Designing a nanobody against a DUF2564 domain protein

An exposed phenylalanine is the landmark of this helical site on a DUF2564 domain-containing protein from Bacillaceae, with glutamines, glutamates, lysines and a histidine nearby. The binder is a nanobody. All structures here are predicted, and every verdict on binding comes from computing their interfaces, not from measurement.

Target: MIDDALHALHHAEKAVVDAQGNPGSGEFQRAFQKLQLAKEQIKKHQNDELDPEERHHLDLAAEQAIHLHETLESLEDQGPL

Starting nanobody: QVQLVESGGGLVQAGGSLRLSCVVSGSVENVFAMGWYRQAPGKQRELVAAILGSGYITYVDSVKGRFTISKDNAKKTVYLQMNSLKPEDTADYFCNLQSMRSINDDVWGQGTQVTVSS

Predicted starting complex, target first:
Amino acid sequence: MIDDALHALHHAEKAVVDAQGNPGSGEFQRAFQKLQLAKEQIKKHQNDELDPEERHHLDLAAEQAIHLHETLESLEDQGPL
Amino acid sequence: QVQLVESGGGLVQAGGSLRLSCVVSGSVENVFAMGWYRQAPGKQRELVAAILGSGYITYVDSVKGRFTISKDNAKKTVYLQMNSLKPEDTADYFCNLQSMRSINDDVWGQGTQVTVSS
């Protein structure tokens, strides 16, 4: 059941958005940690017996996690909005 | 296969210092970040400090001014210098490598215990 992984990814996405809109350095660290937690949940399910739709969503989540790295990297040089 | 080996933990009195080391073995490419996390009994693992592939460094507020993360590329080692240690810094400290290529390339070390006595 991959809902915990998808939920964790949503939490990481929200934290990244918060970091984009918030000047506090604490928001960057929170996003960084939430992304790590999301990746752990996604990896936990990779060997599960999933139906094709669940497998597809898990694969998209894994790819999105990598894109969130790119977003965080871009924030390190820009400072607050 | 990449492996991370931590060392430098131990027992120290409050106000003391320790230096943690994380030695990387294997091929290291496409790195997003390397960092230190800690986990106290009964708590979630939390970020302490990270250094990104770009060289950008970040710390959680509770350790700013006391801890310093650094790296030595020639030795393939990441350090955490911990000064002015407090009992609340007591935890297992884990080195982590996060990949830009795939989440399956992320690596954790086995951890090194830091105990700060009052």
């Amino acid at each position: 059941m991959i809902d915990d992984a998808l939920h964790a990814l949503h939490h990481a996405e929200k934290a990244v958005v918060d970091a984009q809109g918030n000047p506090g350095s604490g928001e960057f660290q929170r996003a960084f940690q939430k992304l790590q937690l999301a990746k752990e949940q996604i990896k936990k399910h990779q060997n599960d017996e999933l139906d094709p739709e669940e497998r597809h969503h898990l694969d998209l989540a894994a790819e999105q996690a990598i894109h969130l790295h790119e977003t965080l990297e871009s924030l390190e040089d820009q400072g607050p909005l | 296969q990449v492996q991370l080996v931590e060392s430098g933990g131990g027992l120290v009195q409050a106000g003391g210092s320790l230096r943690l080391s994380c030695v990387v073995s294997g091929s290291v490419e496409n790195v997003f970040a390397m960092g230190w996390y800690r986990q106290a009994p009964g708590k979630q693992r939390e970020l302490v400090a990270a250094i990104l592939g770009s060289g950008y460094i970040t710390y959680v507020d509770s350790v700013k001014g006391r801890f310093t993360i650094s790296k030595d590329n020639a030795k393939k080692t990441v350090y955490l210098q911990m000064n002015s240690l407090k009992p609340e810094d007591t935890a297992d400290y884990f080195c982590n490598l996060q990949s830009m290529r795939s989440i399956n390339d992320d690596v954790w070390g086995q951890g090194t215990q830091v105990t700060v006595s009052s």

Numbering runs sequentially along each chain, not by an antibody scheme. The landmark is target F32, and the nanobody happens to have its own F32, in CDR1. Substitutions are always in the nanobody. Each candidate is made from, and compared with, the best design so far, called the template.

1. Suppose someone swaps in S99Q, in CDR3. Would that be an upgrade for predicted binding? Result: No, a downgrade. The serine only grazes target I66 and H69. With the longer glutamine, the complex cannot be modelled reliably, so there are no new contacts to explain the decline.

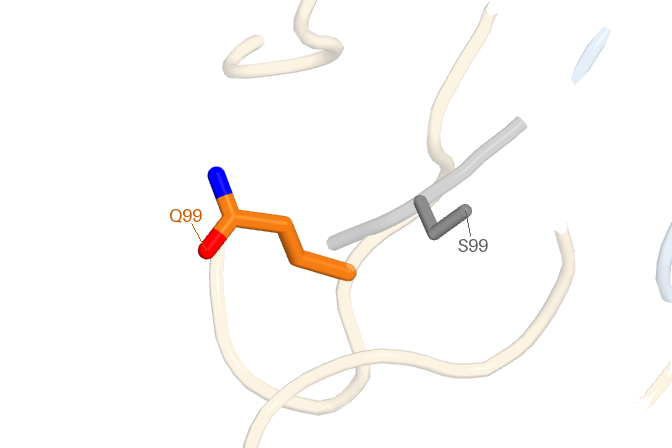
S99Q has no target residue near enough to draw; in the close-ups, old side chains are gray, new ones orange and target residues blue. These views use one predicted model apiece and draw its polar contacts as dashes; the text counts only contacts that most of the models share.

2. Does Q98N, in CDR3, make the nanobody a weaker binder in the model? Result: Yes, much weaker. Q98 hydrogen-bonds to target Q36 and K39, whereas the variant has no dependable placement. Asparagine offers the same amide on a side chain one carbon shorter, so reach probably matters here.

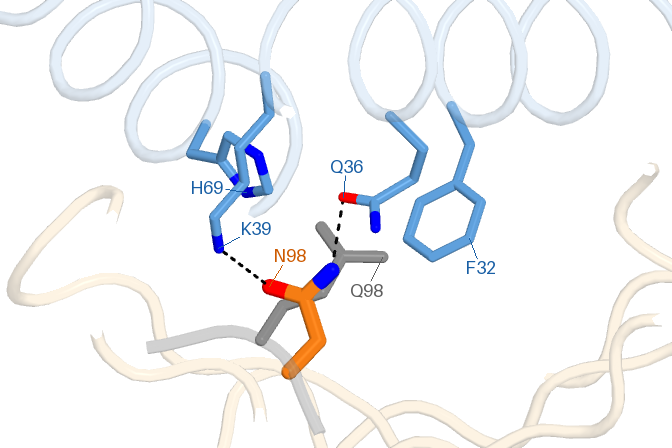
Q98N is shown with target F32, Q36, K39 and H69.

3. Would T58V in CDR2 and M100R in CDR3 help or hurt the predicted interaction? Result: Help. Valine gives up threonine's hydrogen bond to target Q29 but rests against both F28 and Q29. Arginine trades methionine's contact with target H69 for a salt bridge to E73, and nanobody Q98 gains a hydrogen bond to H69. A positive charge plausibly suits this acidic stretch, though neither substitution is tested alone. Both enter the template.

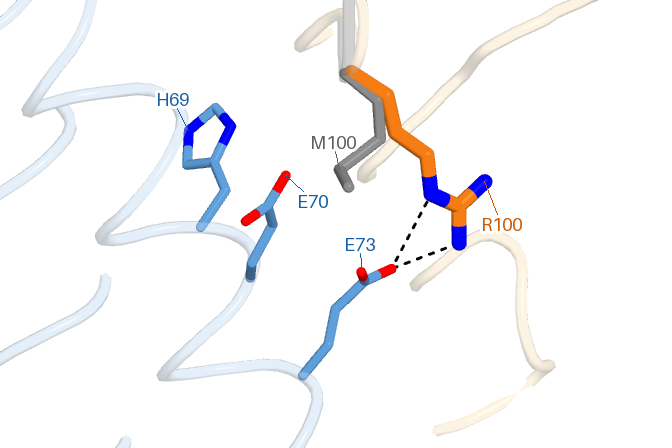
M100R is shown with target H69, E70 and E73.

4. Suppose S54G in CDR2 is combined with S99L in CDR3. Is that an upgrade in the model? Result: No, a downgrade. Glycine still hydrogen-bonds to target E76, through its backbone, and leucine merely brushes H69 and E73. The nanobody shifts, gaining a salt bridge from framework R45 to target E40 but losing the one from R100 to E73, along with V58's contact with target F28. Those losses may outweigh the gains.

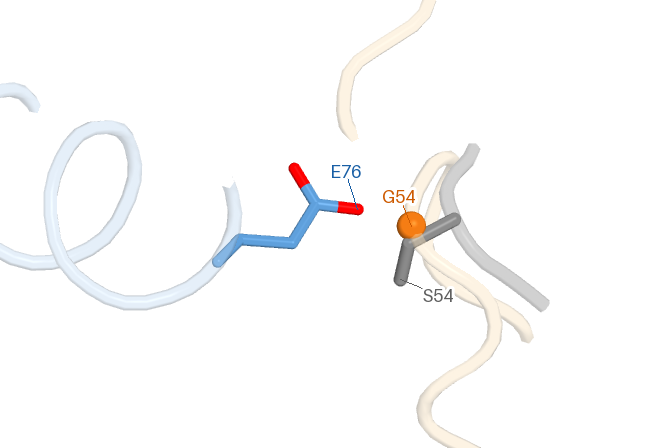
S54G is shown with target E76, the old binder laid onto the new pose.

5. Do F32L, V58D and N104G, one in each CDR, weaken predicted binding? Result: Yes, greatly. In the template, nanobody F32 lies against target F32, H69 and E73, V58 meets F28 and Q29, and N104 hydrogen-bonds to Q46. The candidate yields no trustworthy complex. Losing an aromatic ring, putting a charge beside target F28 and deleting an amide could each contribute.

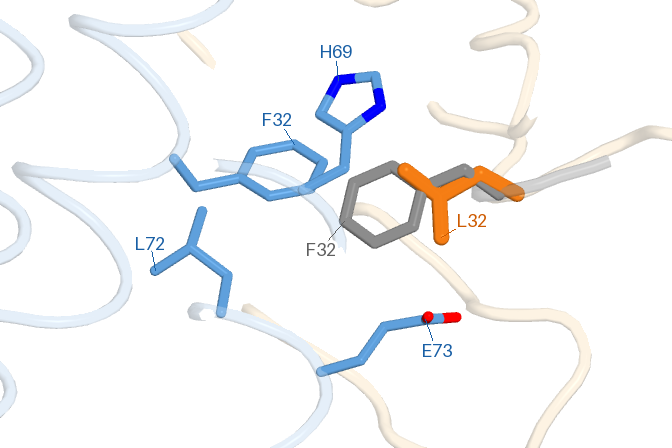
F32L is shown with target F32, H69, L72 and E73, the variant laid onto the earlier design's pose.

6. Would Y56S, in CDR2, help or hurt the modelled interaction? Result: Hurt. Tyrosine spans target F28 and E76, while serine touches only E76. Nanobody L52 moves against F28, and at target E40 a salt bridge from R45 replaces a hydrogen bond from W108. In this template, these adjustments apparently fail to make up for the missing ring.

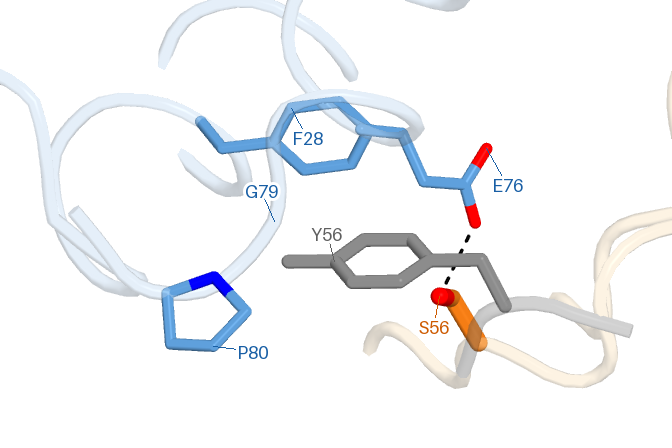
Y56S is shown with target F28, E76, G79 and P80.

7. Suppose CDR3 receives S102N, I103L and D106N. Would predicted binding get an upgrade? Result: No, a downgrade. I103 nestles among target K39, I42, K43, A62 and I66; leucine keeps K39 and I66 and meets H69 instead of the rest. Neutralizing D106 removes its salt bridges to target K39 and K43, and position 102 loses its faint touch on I66. The whole nanobody also shifts, so no single cause stands out.

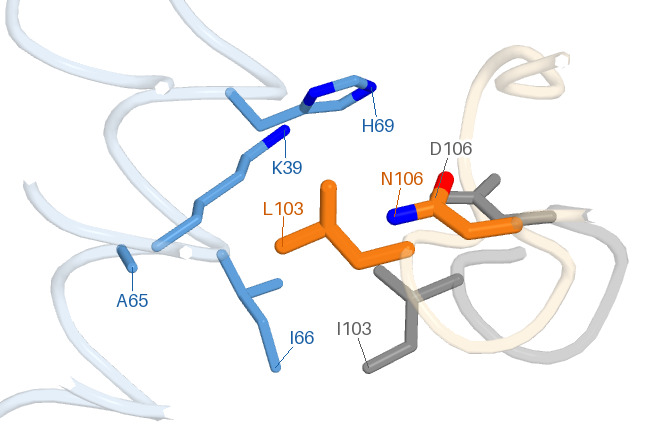
I103L and D106N are shown with target K39, A65, I66 and H69, the old binder laid onto the new pose.

8. Do S54G, Y56S and I57T, all in CDR2, make a weaker binder in the prediction? Result: No, a stronger one. G54 holds target E76 through its backbone. S56 now hydrogen-bonds to E76 through both backbone and side chain while touching F28. T57 makes a backbone hydrogen bond to target Q29, where isoleucine had no lasting contact, and nanobody L52 settles against target F28 and F32. Y56S alone was unfavorable, so the benefit seems to depend on its neighbors, perhaps because smaller residues let the loop lie closer. All three are carried forward.

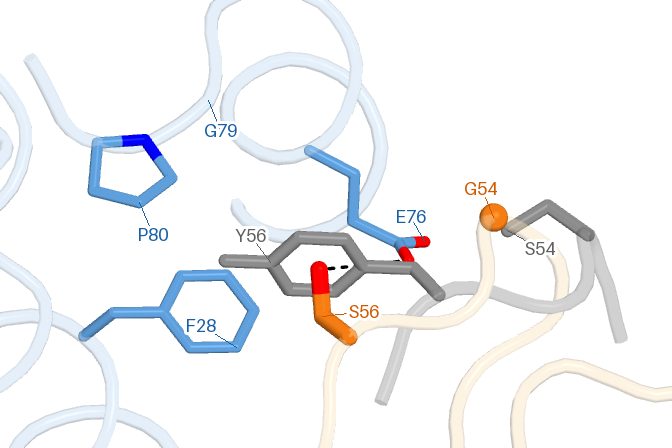
Y56S and S54G are shown with target F28, E76, G79 and P80.

9. Would F32I in CDR1, with G54A and V58N in CDR2, help or hurt computed binding? Result: Hurt. Isoleucine keeps target H69 and E73 and adds E70, but lets go of target F32, as does nanobody A33. Alanine preserves the backbone bond to target E76. Asparagine hydrogen-bonds to target Q29 and Q33 but leaves F28. The new polar contacts apparently do not repay the reduced cover over the target's aromatic rings.

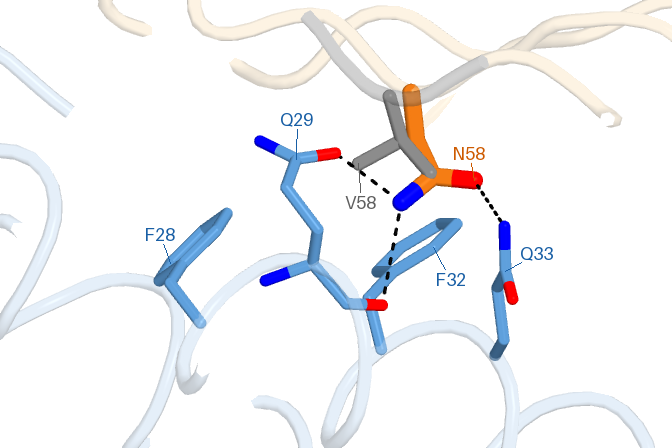
V58N is shown with target F28, Q29, F32 and Q33.

10. Suppose S99L goes into CDR3 by itself. Is that a predicted upgrade? Result: Yes, a large one. Serine only skims target I66 and H69. With leucine, the backbones of both residue 99 and R100 hydrogen-bond to H69, and R100 lies along E73. This comes despite nanobody I103 losing target K43 and I66, and D106 losing K39. Since the new bonds use backbone atoms, leucine probably acts by shaping the loop. Context seems to matter, as candidate 4 has the same substitution without these bonds. L99 joins the template.

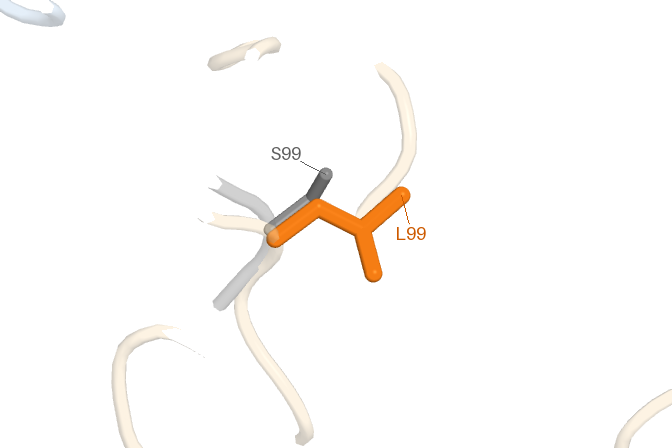
S99L is shown, with no target residue close enough to be drawn.

11. Do L52V, G53S and G54W, in CDR2, weaken the modelled binding? Result: Yes, by a wide margin. Leucine touches target F28, F32 and E76, but the shorter valine reaches only F28, and position 53 loses its slight contact with E76. Tryptophan does meet F28 and hydrogen-bond to E76, yet nanobody G55 loses its bond to E76 and S56 leaves F28. Added bulk may disturb the close-lying loop, though valine could be equally responsible.

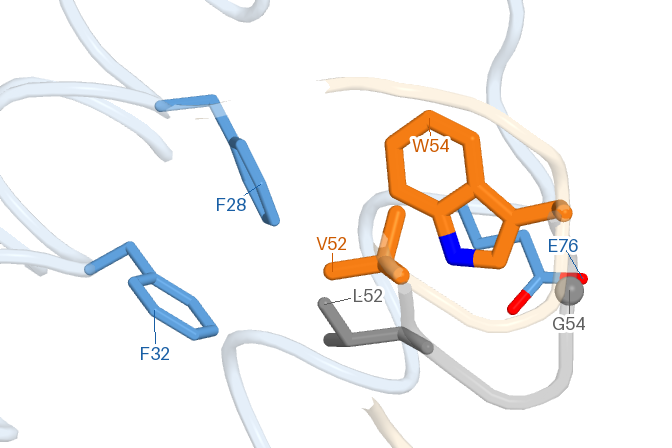
G54W and L52V are shown with target F28, F32 and E76.

12. Would R100K, S102L and I103D, in CDR3, help or hurt the predicted interaction? Result: Hurt, badly. Lysine stays beside target E73 but lacks the salt bridge and the backbone bond to H69. Position 102 remains marginal. Aspartate abandons isoleucine's contacts with target K39, I42 and A62, and nanobody D106 loses its salt bridge to K43. A carboxylate is likely a poor match for that largely nonpolar patch.

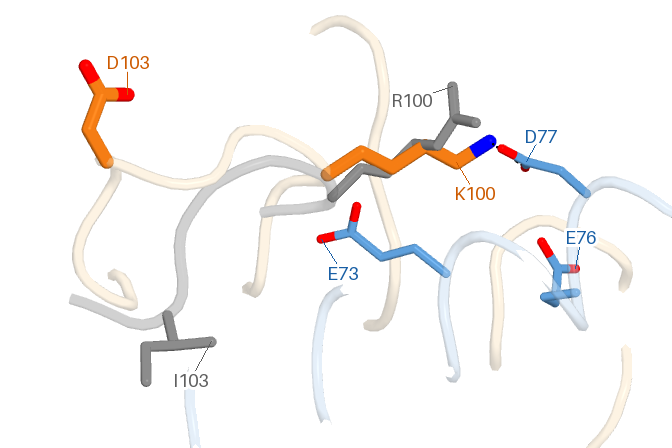
R100K and I103D are shown with target E73, E76 and D77, the old binder laid onto the new pose.

13. Suppose someone introduces T57K in CDR2, with L99N and R100M in CDR3. Is that an upgrade for computed binding? Result: No, a steep downgrade. Position 57 loses its backbone bond to target Q29, and positions 99 and 100 lose theirs to H69. Methionine touches H69 and E70 but cannot form a salt bridge with E73. Nanobody I103 regains target K43 and I66, which is evidently too little compensation.

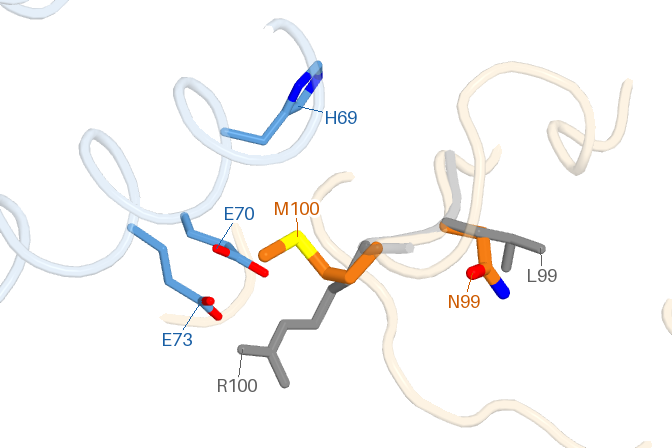
R100M and L99N are shown with target H69, E70 and E73.

14. Do F32T in CDR1 and L99N in CDR3 make a weaker predicted binder? Result: Yes, far weaker. Threonine hydrogen-bonds to target H69 and E73 but gives up phenylalanine's contacts with target F32 and L72. N99 only grazes target I66, and the CDR3 backbone bonds to H69 disappear again, even with R100 retained. That fits a structural role for leucine, although the two substitutions cannot be separated.

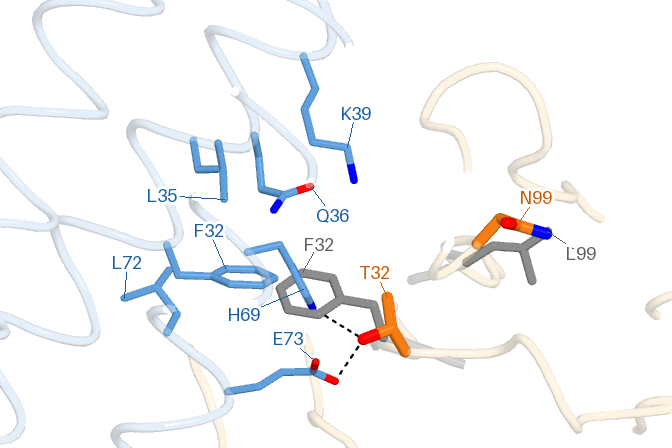
F32T and L99N are shown with target residues including F32, H69, L72 and E73.

15. Would Y59D in CDR2, with R100K and S102T in CDR3, help or hurt modelled binding? Result: Neither, really. D59 keeps the backbone bond to target Q29 but not Q33. Lysine loses the bond to target H69, yet this time forms the E73 salt bridge, while T102 stays peripheral. Nanobody D106 also regains target K39. Lysine thus seems tolerable, which points suspicion for candidate 12 toward its other substitutions. The template stays as it is.

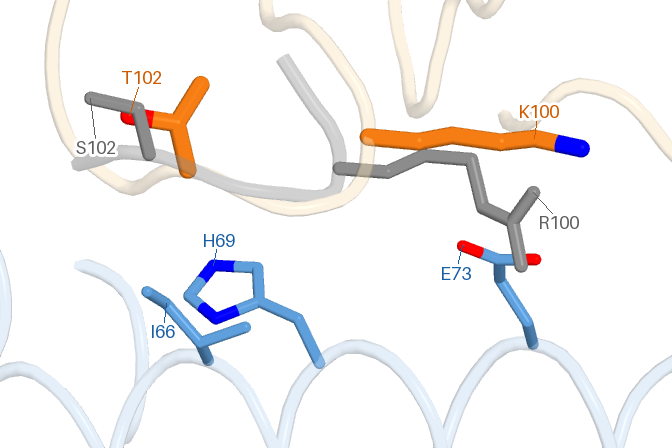
R100K and S102T are shown with target I66, H69 and E73.

16. Suppose L52M is swapped into CDR2. Would that be a predicted upgrade? Result: No, more of a wash. Methionine keeps leucine's contacts with target F28, F32 and E76 and extends to L72 and E73. Either nonpolar side chain appears to fill this space adequately, and the extra reach brings no clear benefit. The template keeps leucine.

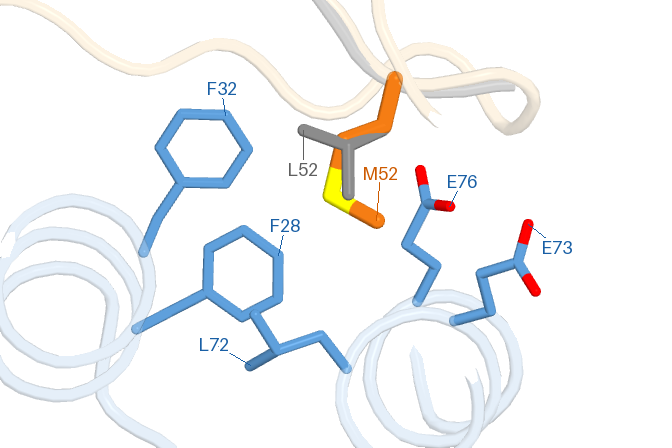
L52M is shown with target F28, F32, L72, E73 and E76.

17. Do F32E and A33G in CDR1, with G55Y in CDR2, weaken predicted binding? Result: Yes, severely. Glutamate finds a salt bridge to target K39 and still touches H69, but leaves target F32, L72 and E73. Nanobody positions 33, 47 and 50 also lose target F32. Tyrosine keeps the backbone bond to target E76 and reaches P80. Uncovering the central ring is the likeliest cost.

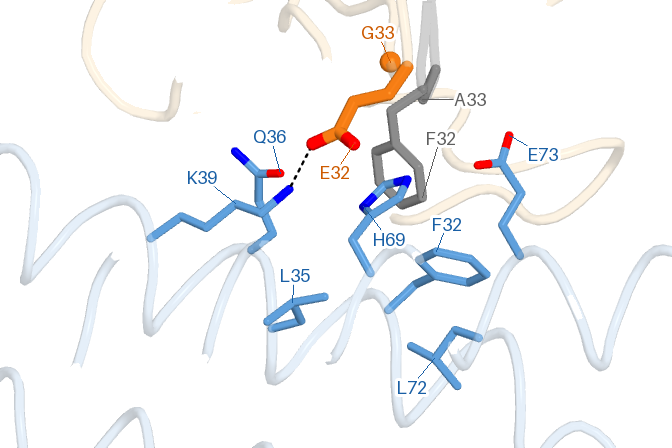
F32E and A33G are shown with target residues including F32, K39, H69 and L72.

18. Would A50V and Y59T, in CDR2, help or hurt the computed interaction? Result: Hurt, considerably. Valine touches target F32 as alanine does, but framework L47 loses that ring. T59 no longer makes backbone hydrogen bonds to target Q29 and Q33, and nanobody D106 loses K43. The larger valine may crowd the interface, or threonine may alter the strand; the pair leaves this unresolved.

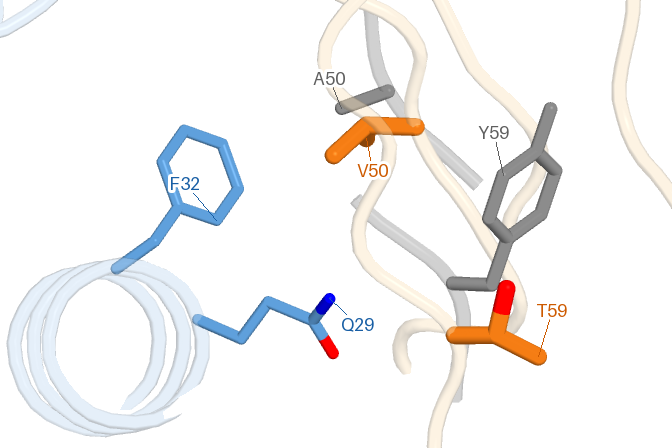
Y59T and A50V are shown with target Q29 and F32.

The best design overall is candidate 10, carrying S54G, Y56S, I57T, T58V, S99L and M100R. Its interface is modelled with confidence, and it is predicted to bind far better than the starting nanobody.

Final nanobody: QVQLVESGGGLVQAGGSLRLSCVVSGSVENVFAMGWYRQAPGKQRELVAAILGGGSTVYVDSVKGRFTISKDNAKKTVYLQMNSLKPEDTADYFCNLQLRRSINDDVWGQGTQVTVSS

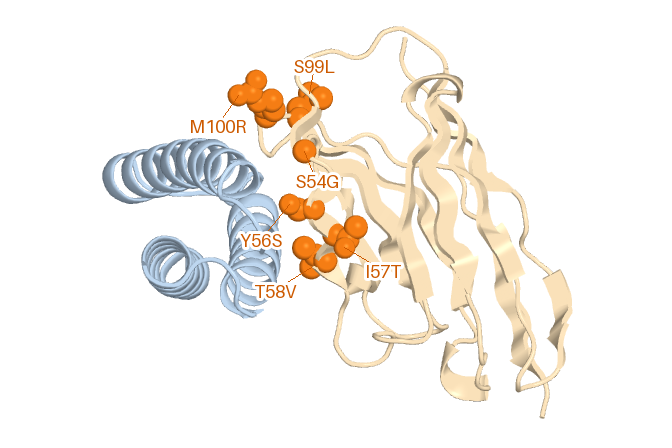
The whole final complex is shown with the target pale blue, the binder pale orange and side chains that differ from the start as orange spheres.

The predictions favor a nonpolar cover over target F32 and F28, supplied by nanobody F32, A33, L47, A50, L52 and V58. Every candidate that replaces nanobody F32 fares worse, though always alongside other substitutions. Position 52 accepts leucine or methionine. Beside this core, the models prefer a compact CDR2, with G54, G55 and S56 hydrogen-bonding to target E76, and the backbones of T57 and Y59 bonding to Q29 and, for Y59, Q33.

In CDR3, the predictions favor glutamine at 98 to reach target Q36 and K39, and leucine at 99, given the remodelled CDR2, with the loop's backbone bonded to target H69. They favor positive charge at 100 and 101, facing target E73 and E70, a nonpolar residue at 103 against I42 and A62, and an acid at 106 near K43.

The models argue against shortening Q98 or placing an amide side chain at 99. Less certainly, since these changes come in groups, they discourage charge at 32 or 103, bulk at 50 or 54, and trading cover of the target's aromatic rings for extra polar contacts.